The target is the flagellar assembly factor FliW from an unclassified Candidatus Margulisiibacteriota bacterium: MDIITTRFGTLTINEQDIIHIEKGLMGFEKESNYILRPSGKNQLFGWLQSTENPALAFVVTNPFDFYVNYEFDLENEDLEELHISSVEDVYVLTILTIPANPQNISANLIAPIIINNKNKKGKQIILKSNKYQTKHFILKDFQNLAENTKKSLINQTAQ

We start from this 63-residue minibinder: HIKNPDAESEDAGERVALNHEALQAAAEKIIEKRKAAGVFKPDEDLPFEDKELLFGLVDDYLN

Predicted complex (target, then binder):
Amino acid sequence: MDIITTRFGTLTINEQDIIHIEKGLMGFEKESNYILRPSGKNQLFGWLQSTENPALAFVVTNPFDFYVNYEFDLENEDLEELHISSVEDVYVLTILTIPANPQNISANLIAPIIINNKNKKGKQIILKSNKYQTKHFILKDFQNLAENTKKSLINQTAQ
Amino acid sequence: HIKNPDAESEDAGERVALNHEALQAAAEKIIEKRKAAGVFKPDEDLPFEDKELLFGLVDDYLN
């Protein structure tokens, strides 16, 4: 089928690749159908493009490509809604904010988009963890981790 | 429980470090381009064309 997009023109897509986010994304609850359009050969970034609204797309990434230790639990209610029976069927996307100064690029780690790869059902879930926020500044977080590791080595006298 | 399936691999840390390096280098080039063009306003959304350039620069760094 063909879809119209303001960024990419007319795209020919396979209906089996449509991701169904029945309850939508925060602020866009009426938009349920998306495709993932990866960028480049390394596929670090992608566009989550609405199939119904030509102007609506989100920049997304796999958070594990920038945050090695990112982790969370899914509630049983969410597992049942998505029909998830194995963790191998799950893939994770997070929405990026890219301002004109891209040193301030940020990821929404508290509200990942969870997708069951077998059935293409997705849901944006708000985590109940106190470890994550709506804006994790990817480049600044990497710099701060290196500095905090250095401080921890200096402060090992606490034992 | 959902976690990075490669979190315990030494290679995962190295790949993530390379991804950060690529993004840092690409960000610097975008900032230089926009300053040279006289259109740099750091708090507004990056235009689509410059987002695509950023992604291409990251991809080039990693290849």

Let's walk around the site. The binder's opening loop lies along target residues Glu71 to Leu74, and its first helix crosses the target's Phe66 and Pro102. A connecting loop follows target Ile98 to Asn101, and the second helix covers the target's Phe45 and Trp47, ending beside its Asn42. Every structure and every verdict on binding here comes from computation, and none from experiment.

## Design 1: L54F and L62H

Together, L54F and L62H are likely a large setback. In the starting design, these second-helix leucines rest against the target, Leu54 on Ile98 and Leu62 on Asn42 and Leu44. The variant cannot be placed reliably, so we have no new contacts to examine and cannot blame either replacement alone.

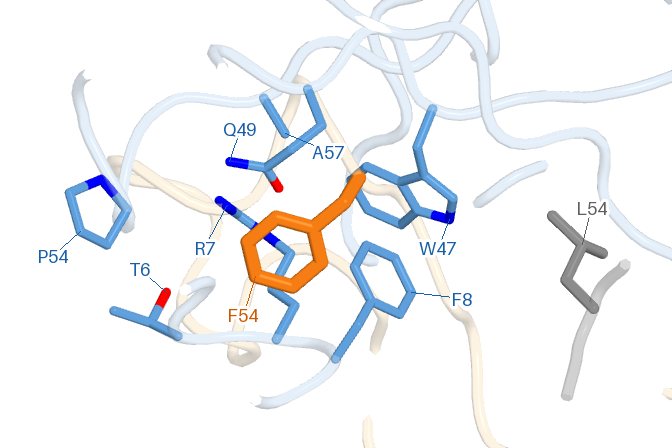
L54F overlaid on the earlier pose, with the old side chain gray, the new one orange, and target residues including Arg7, Phe8 and Trp47 blue. Throughout, dashed lines are the polar contacts of just the one model drawn; the discussion ignores those that don't recur across predictions.

## Design 2: K51L and L54F

With K51L and L54F, we get a weaker predicted binder than the running best, still the starting design. Leu51 touches target Trp47 and Ile98 just as lysine did, while Phe54 keeps target Ile98 and adds Pro102 and Ile105. Other contacts come and go along both helices, so the pair may disturb how the binder sits.

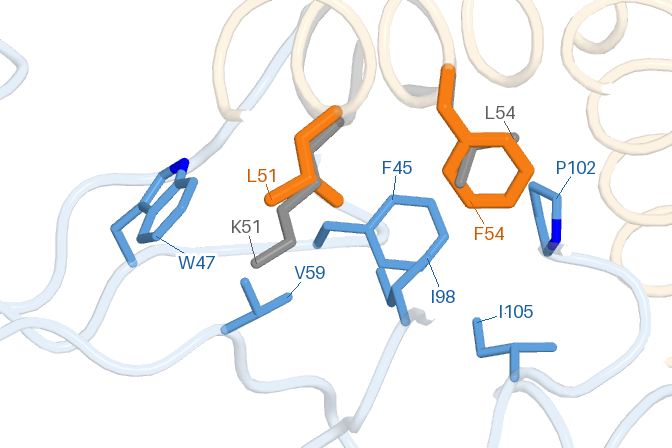
K51L and L54F among target Trp47, Ile98, Pro102 and Ile105.

## Design 3: F48Y and L62Y

After F48Y and L62Y, we expect a large loss in affinity. Binder Phe48 normally nestles against target Arg7, Phe8 and Trp47, and binder Leu62 against target Asn42 and Leu44. An added hydroxyl or a bulkier ring may fit poorly, but with no dependable model of this complex, that remains a guess.

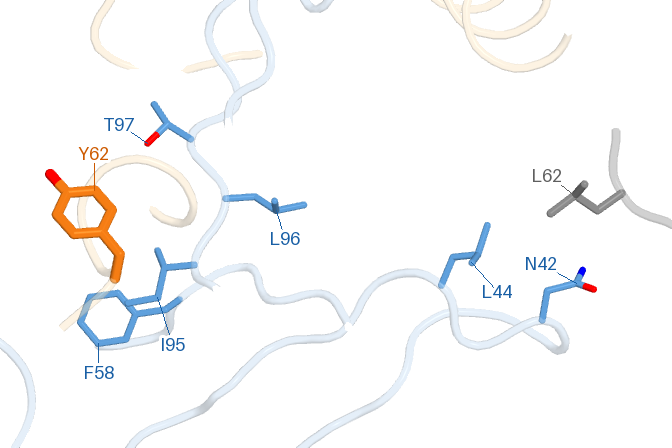
L62Y overlaid on the earlier pose, with target residues including Asn42 and Leu44.

## Design 4: D45E and E52Q

If we make D45E and E52Q, predicted binding hardly moves. Either acid at loop position 45 only grazes target Ile98 to Ala100. Glutamine at 52 preserves the hydrogen bond to target Trp47, suggesting that this bond needs no charge. Neither replacement is kept.

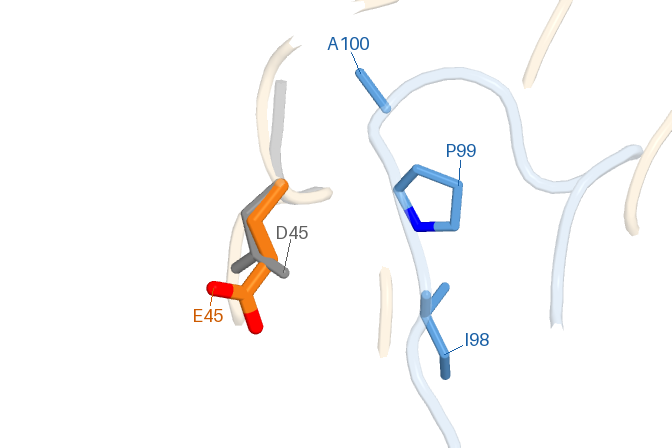
D45E beside target Ile98, Pro99 and Ala100.

## Design 5: P5K

P5K is likely a wash. This opening-loop proline has no lasting target contact, and lysine merely brushes target Glu88. Nearby, binder Ile2 gains contact with target Phe64, while binder Asn4 loses its hydrogen bond to the backbone of target Val68. We stay with the starting design.

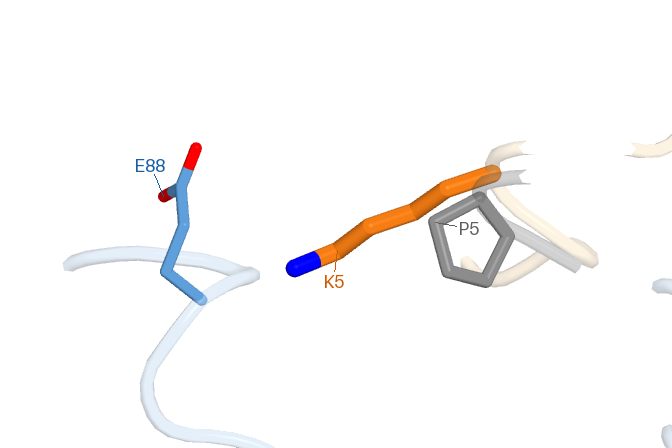
P5K with target Glu88.

## Design 6: D6P

The binder with D6P is predicted to be a stronger hit, and it becomes the running best. Neither residue holds a steady contact with the target. Elsewhere, binder Lys3 now meets target Glu71, and binder Ile2 leaves target Val87. Proline may help by restricting the loop's shape, or by removing a negative charge near an acidic stretch of the target.

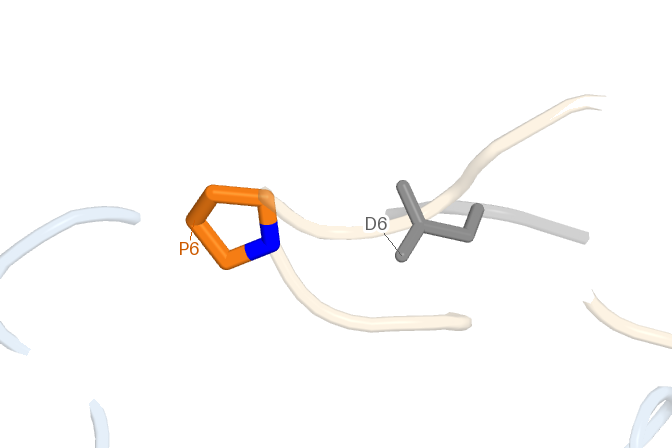
D6P, with the old binder overlaid on the new pose and no target residue near enough to draw.

## Design 7: Q24S and F55L

After Q24S and F55L, the binder shows a loss in computed affinity. In the first helix, serine gives up Gln24's hydrogen bond to target Gln103. In the second, Leu55 retains target Ser39 and Phe45 but loses Trp47, Val59 and Ile98, which phenylalanine also reached. Both side chains seem too short, though we cannot separate their costs.

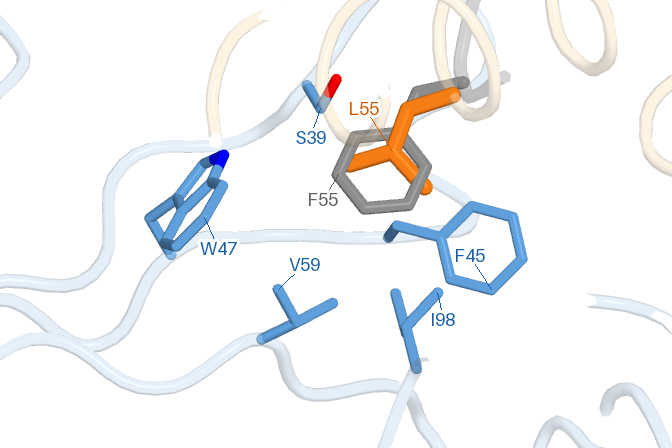
F55L among target Ser39, Phe45, Trp47, Val59 and Ile98.

## Design 8: N4A

Make N4A, and binding is expected to improve, so it joins D6P in the running best. Alanine touches target Phe64, as asparagine did. A small nonpolar group may suit that aromatic neighbor better than an amide, although the unchanged contacts do not explain the gain.

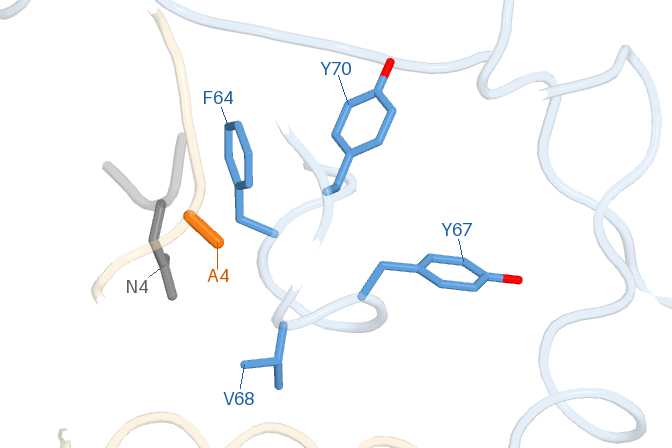
N4A with target Phe64, Tyr67, Val68 and Tyr70.

## Design 9: V16I

V16I likely makes little difference, and we leave it behind. This first-helix valine lies against target Asp65, Phe66 and Val68, and isoleucine keeps only the hydrophobic partners. The extra carbon apparently finds nothing useful to fill.

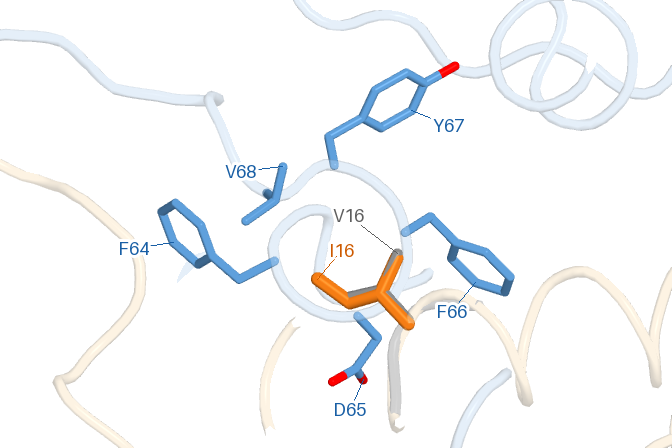
V16I beside target Phe64 through Val68.

## Design 10: K3E and D59S

The binder carrying K3E and D59S is modelled as weaker than the running best. Glu3 loses lysine's contact with target Glu71, plausibly because like charges repel. Ser59 still bonds to the backbone of target Lys41 and Asn42, but loses aspartate's other hydrogen bonds to Asn42, and binder Asn63 lets go of that residue too. Either replacement could be responsible.

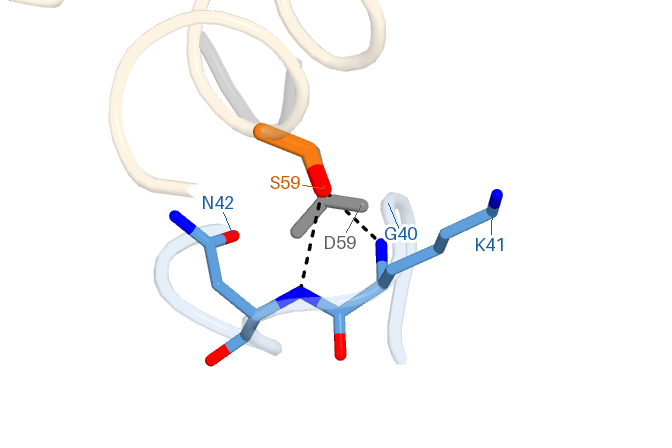
D59S beside target Gly40, Lys41 and Asn42.

## Design 11: N19R

After N19R, predicted affinity is level with the running best. In the first helix, arginine keeps asparagine's contacts with target Leu44, Phe66 and the Asp65 backbone, and adds a salt bridge to Asp65. Meanwhile binder Val16 loses target Asp65, and binder Gln24 loses a hydrogen bond to target Gln143. These changes may cancel, and the running best stands.

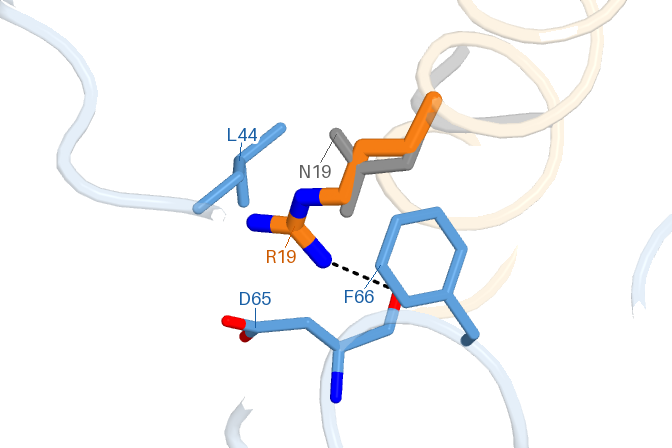
N19R with target Leu44, Asp65 and Phe66.

## Design 12: F40Y and D45E

If we introduce F40Y and D45E, modelled binding stays about the same. Tyr40 keeps phenylalanine's contact with target Asn101 and adds a hydrogen bond, while position 45 still skims target Ile98 to Ala100. The new bond may simply replace one with water. Neither replacement goes forward.

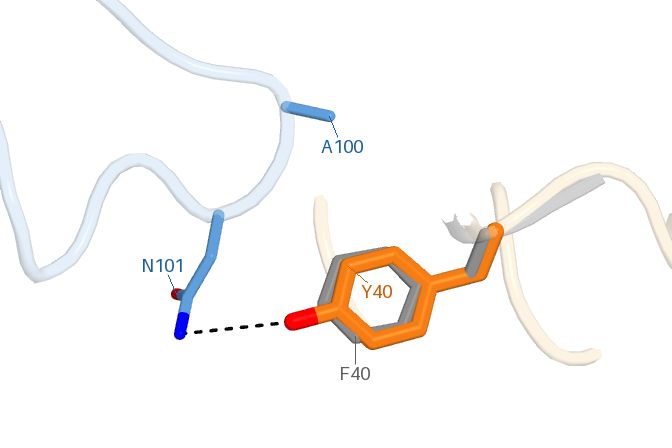
F40Y beside target Ala100 and Asn101.

## Design 13: A7H

A7H is likely a setback. Alanine lightly touches target Val68, histidine finds no steady partner, and binder His1 loses contact with target Asp73. Perhaps the larger side chain unsettles the opening loop.

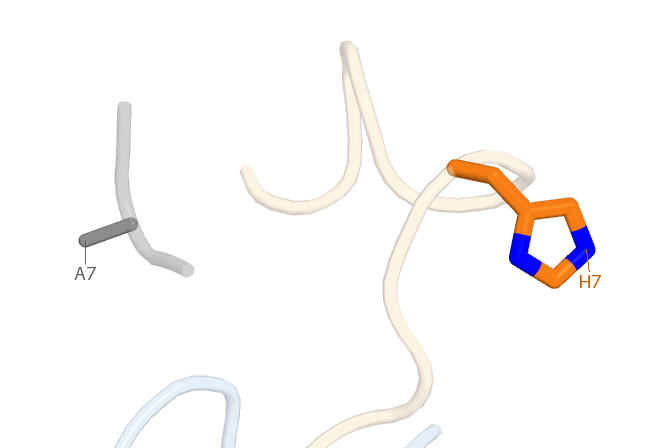
A7H, with the old binder overlaid on the new pose and no target residue within drawing range.

## Design 14: L46G and F48A

With L46G and F48A, the binder is a far weaker predicted hit. Glycine loses Leu46's packing and backbone hydrogen bond with target Ile98, leaving a glancing touch on Ala100. Alanine abandons Phe48's contacts with target Arg7, Phe8 and Trp47. Stripping neighboring hydrophobic anchors probably costs much more than the contacts gained elsewhere can repay.

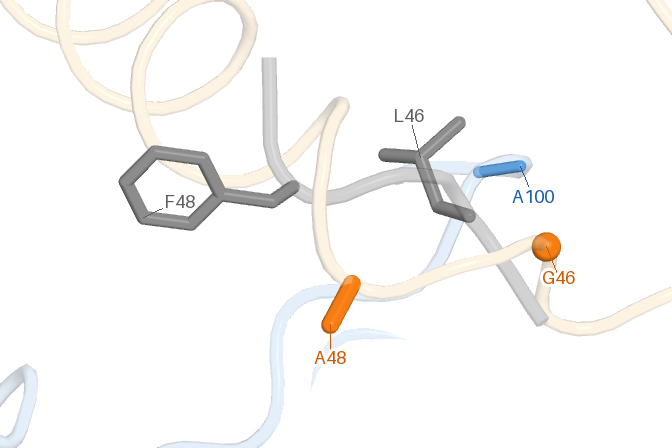
L46G and F48A with target Ala100, the old binder overlaid on the new pose.

## Design 15: K41R

After K41R, we expect affinity to fall below that of the running best. Both side chains are positive, and both sit in the connecting loop, scarcely reaching target Ala100. The contacts do not explain this loss.

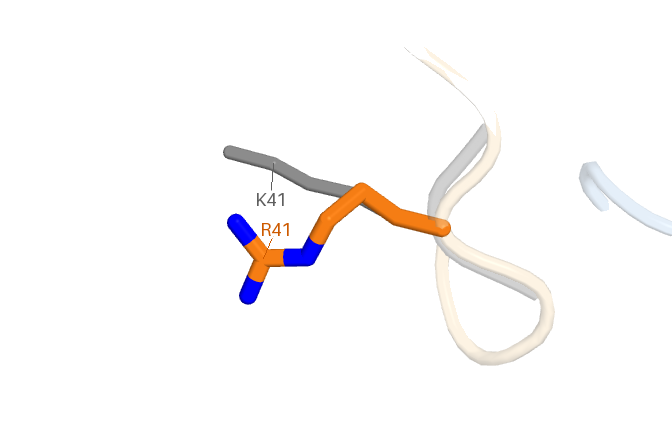
K41R, with no target residue close enough to show.

## Design 16: L46F and D59I

Make L46F and D59I, and predicted binding is severely compromised. Binder Leu46 normally lies against target Ile98 and Ala100, while binder Asp59 hydrogen-bonds to target Lys41 and Asn42. An isoleucine side chain cannot form such bonds, and phenylalanine may crowd the loop, but the variant has no reliable placement in which to check either idea.

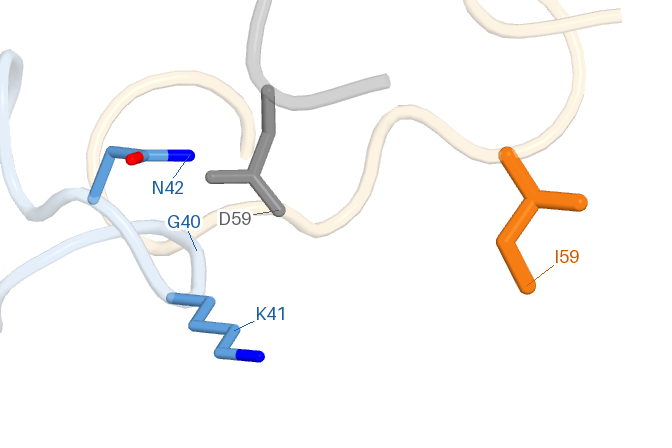
D59I overlaid on the earlier pose, beside target Gly40, Lys41 and Asn42.

## Design 17: P5K and N19R

P5K with N19R is likely an improvement, and both enter the running best. Arg19 again adds its salt bridge to target Asp65. Where Pro5 had no steady partner, Lys5 brushes target Phe64, Tyr70 and Glu71, and binder Pro6 now settles against target Phe64 and Val68.

Each replacement was neutral alone, although P5K was tested before D6P and N4A. The two may cooperate, or lysine may help only in the remodelled loop.

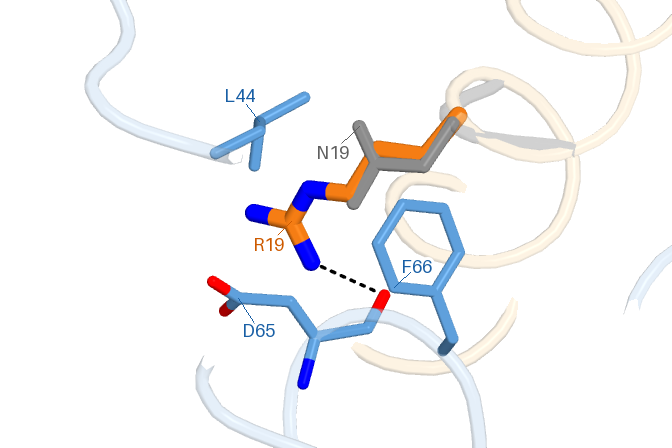
N19R beside target Leu44, Asp65 and Phe66.

## Design 18: L23V

The binder with L23V is computed to be comparable to the running best, and is not kept. This first-helix position retains target Leu139 and trades Ile105 for Phe66. At target Gln103, the hydrogen bond from binder Gln24 gives way to a contact from binder Ala27. The patch seems to accept either aliphatic side chain.

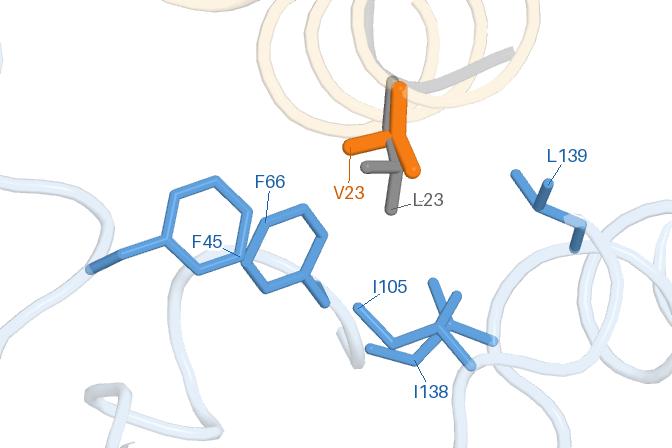
L23V among target Phe45, Phe66, Ile105, Ile138 and Leu139.

## What FliW wants from a binder

Design 17 is the best overall, carrying N4A, P5K, D6P and N19R, and it is predicted to bind far better than the start: HIKAKPAESEDAGERVALRHEALQAAAEKIIEKRKAAGVFKPDEDLPFEDKELLFGLVDDYLN

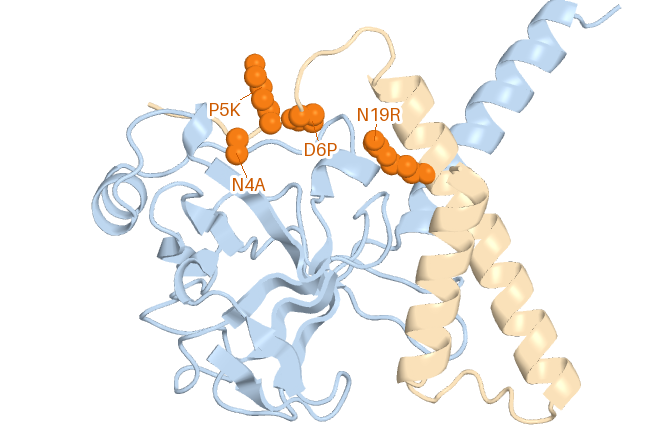
The final complex, with the target pale blue, the binder pale orange, and the side chains of N4A, P5K, D6P and N19R as orange spheres.

The predictions favor keeping the binder's hydrophobic anchors: Leu46 and Leu54 on target Ile98, Leu62 on target Leu44, and the rings of Phe48 and Phe55 around target Trp47. They also favor a hydrogen-bonding aspartate at 59, facing target Lys41 and Asn42. Every design that alters these positions fares worse, though always with paired replacements, so their individual importance is inferred.

Along the first helix, the favored design sets aliphatic residues at 16 and 23 against hydrophobic target surface, His20 against target Phe66, and Arg19 against target Asp65. An extra salt bridge or hydrogen bond does not by itself ensure a predicted gain.

Every improvement involves the opening loop. In the final model it lies in a shifted register: binder Ala4 takes over from Ile2 in pairing with the backbone of target Phe72, binder Ile2 pairs with target Leu74, and binder Lys3 forms a salt bridge with target Asp73. Here the predictions favor alanine at 4, proline at 6, and lysine at 5 in company with Arg19. They argue against histidine at 7, arginine at 41 and possibly an acid at 3, and above all against shrinking or enlarging the hydrophobic anchors.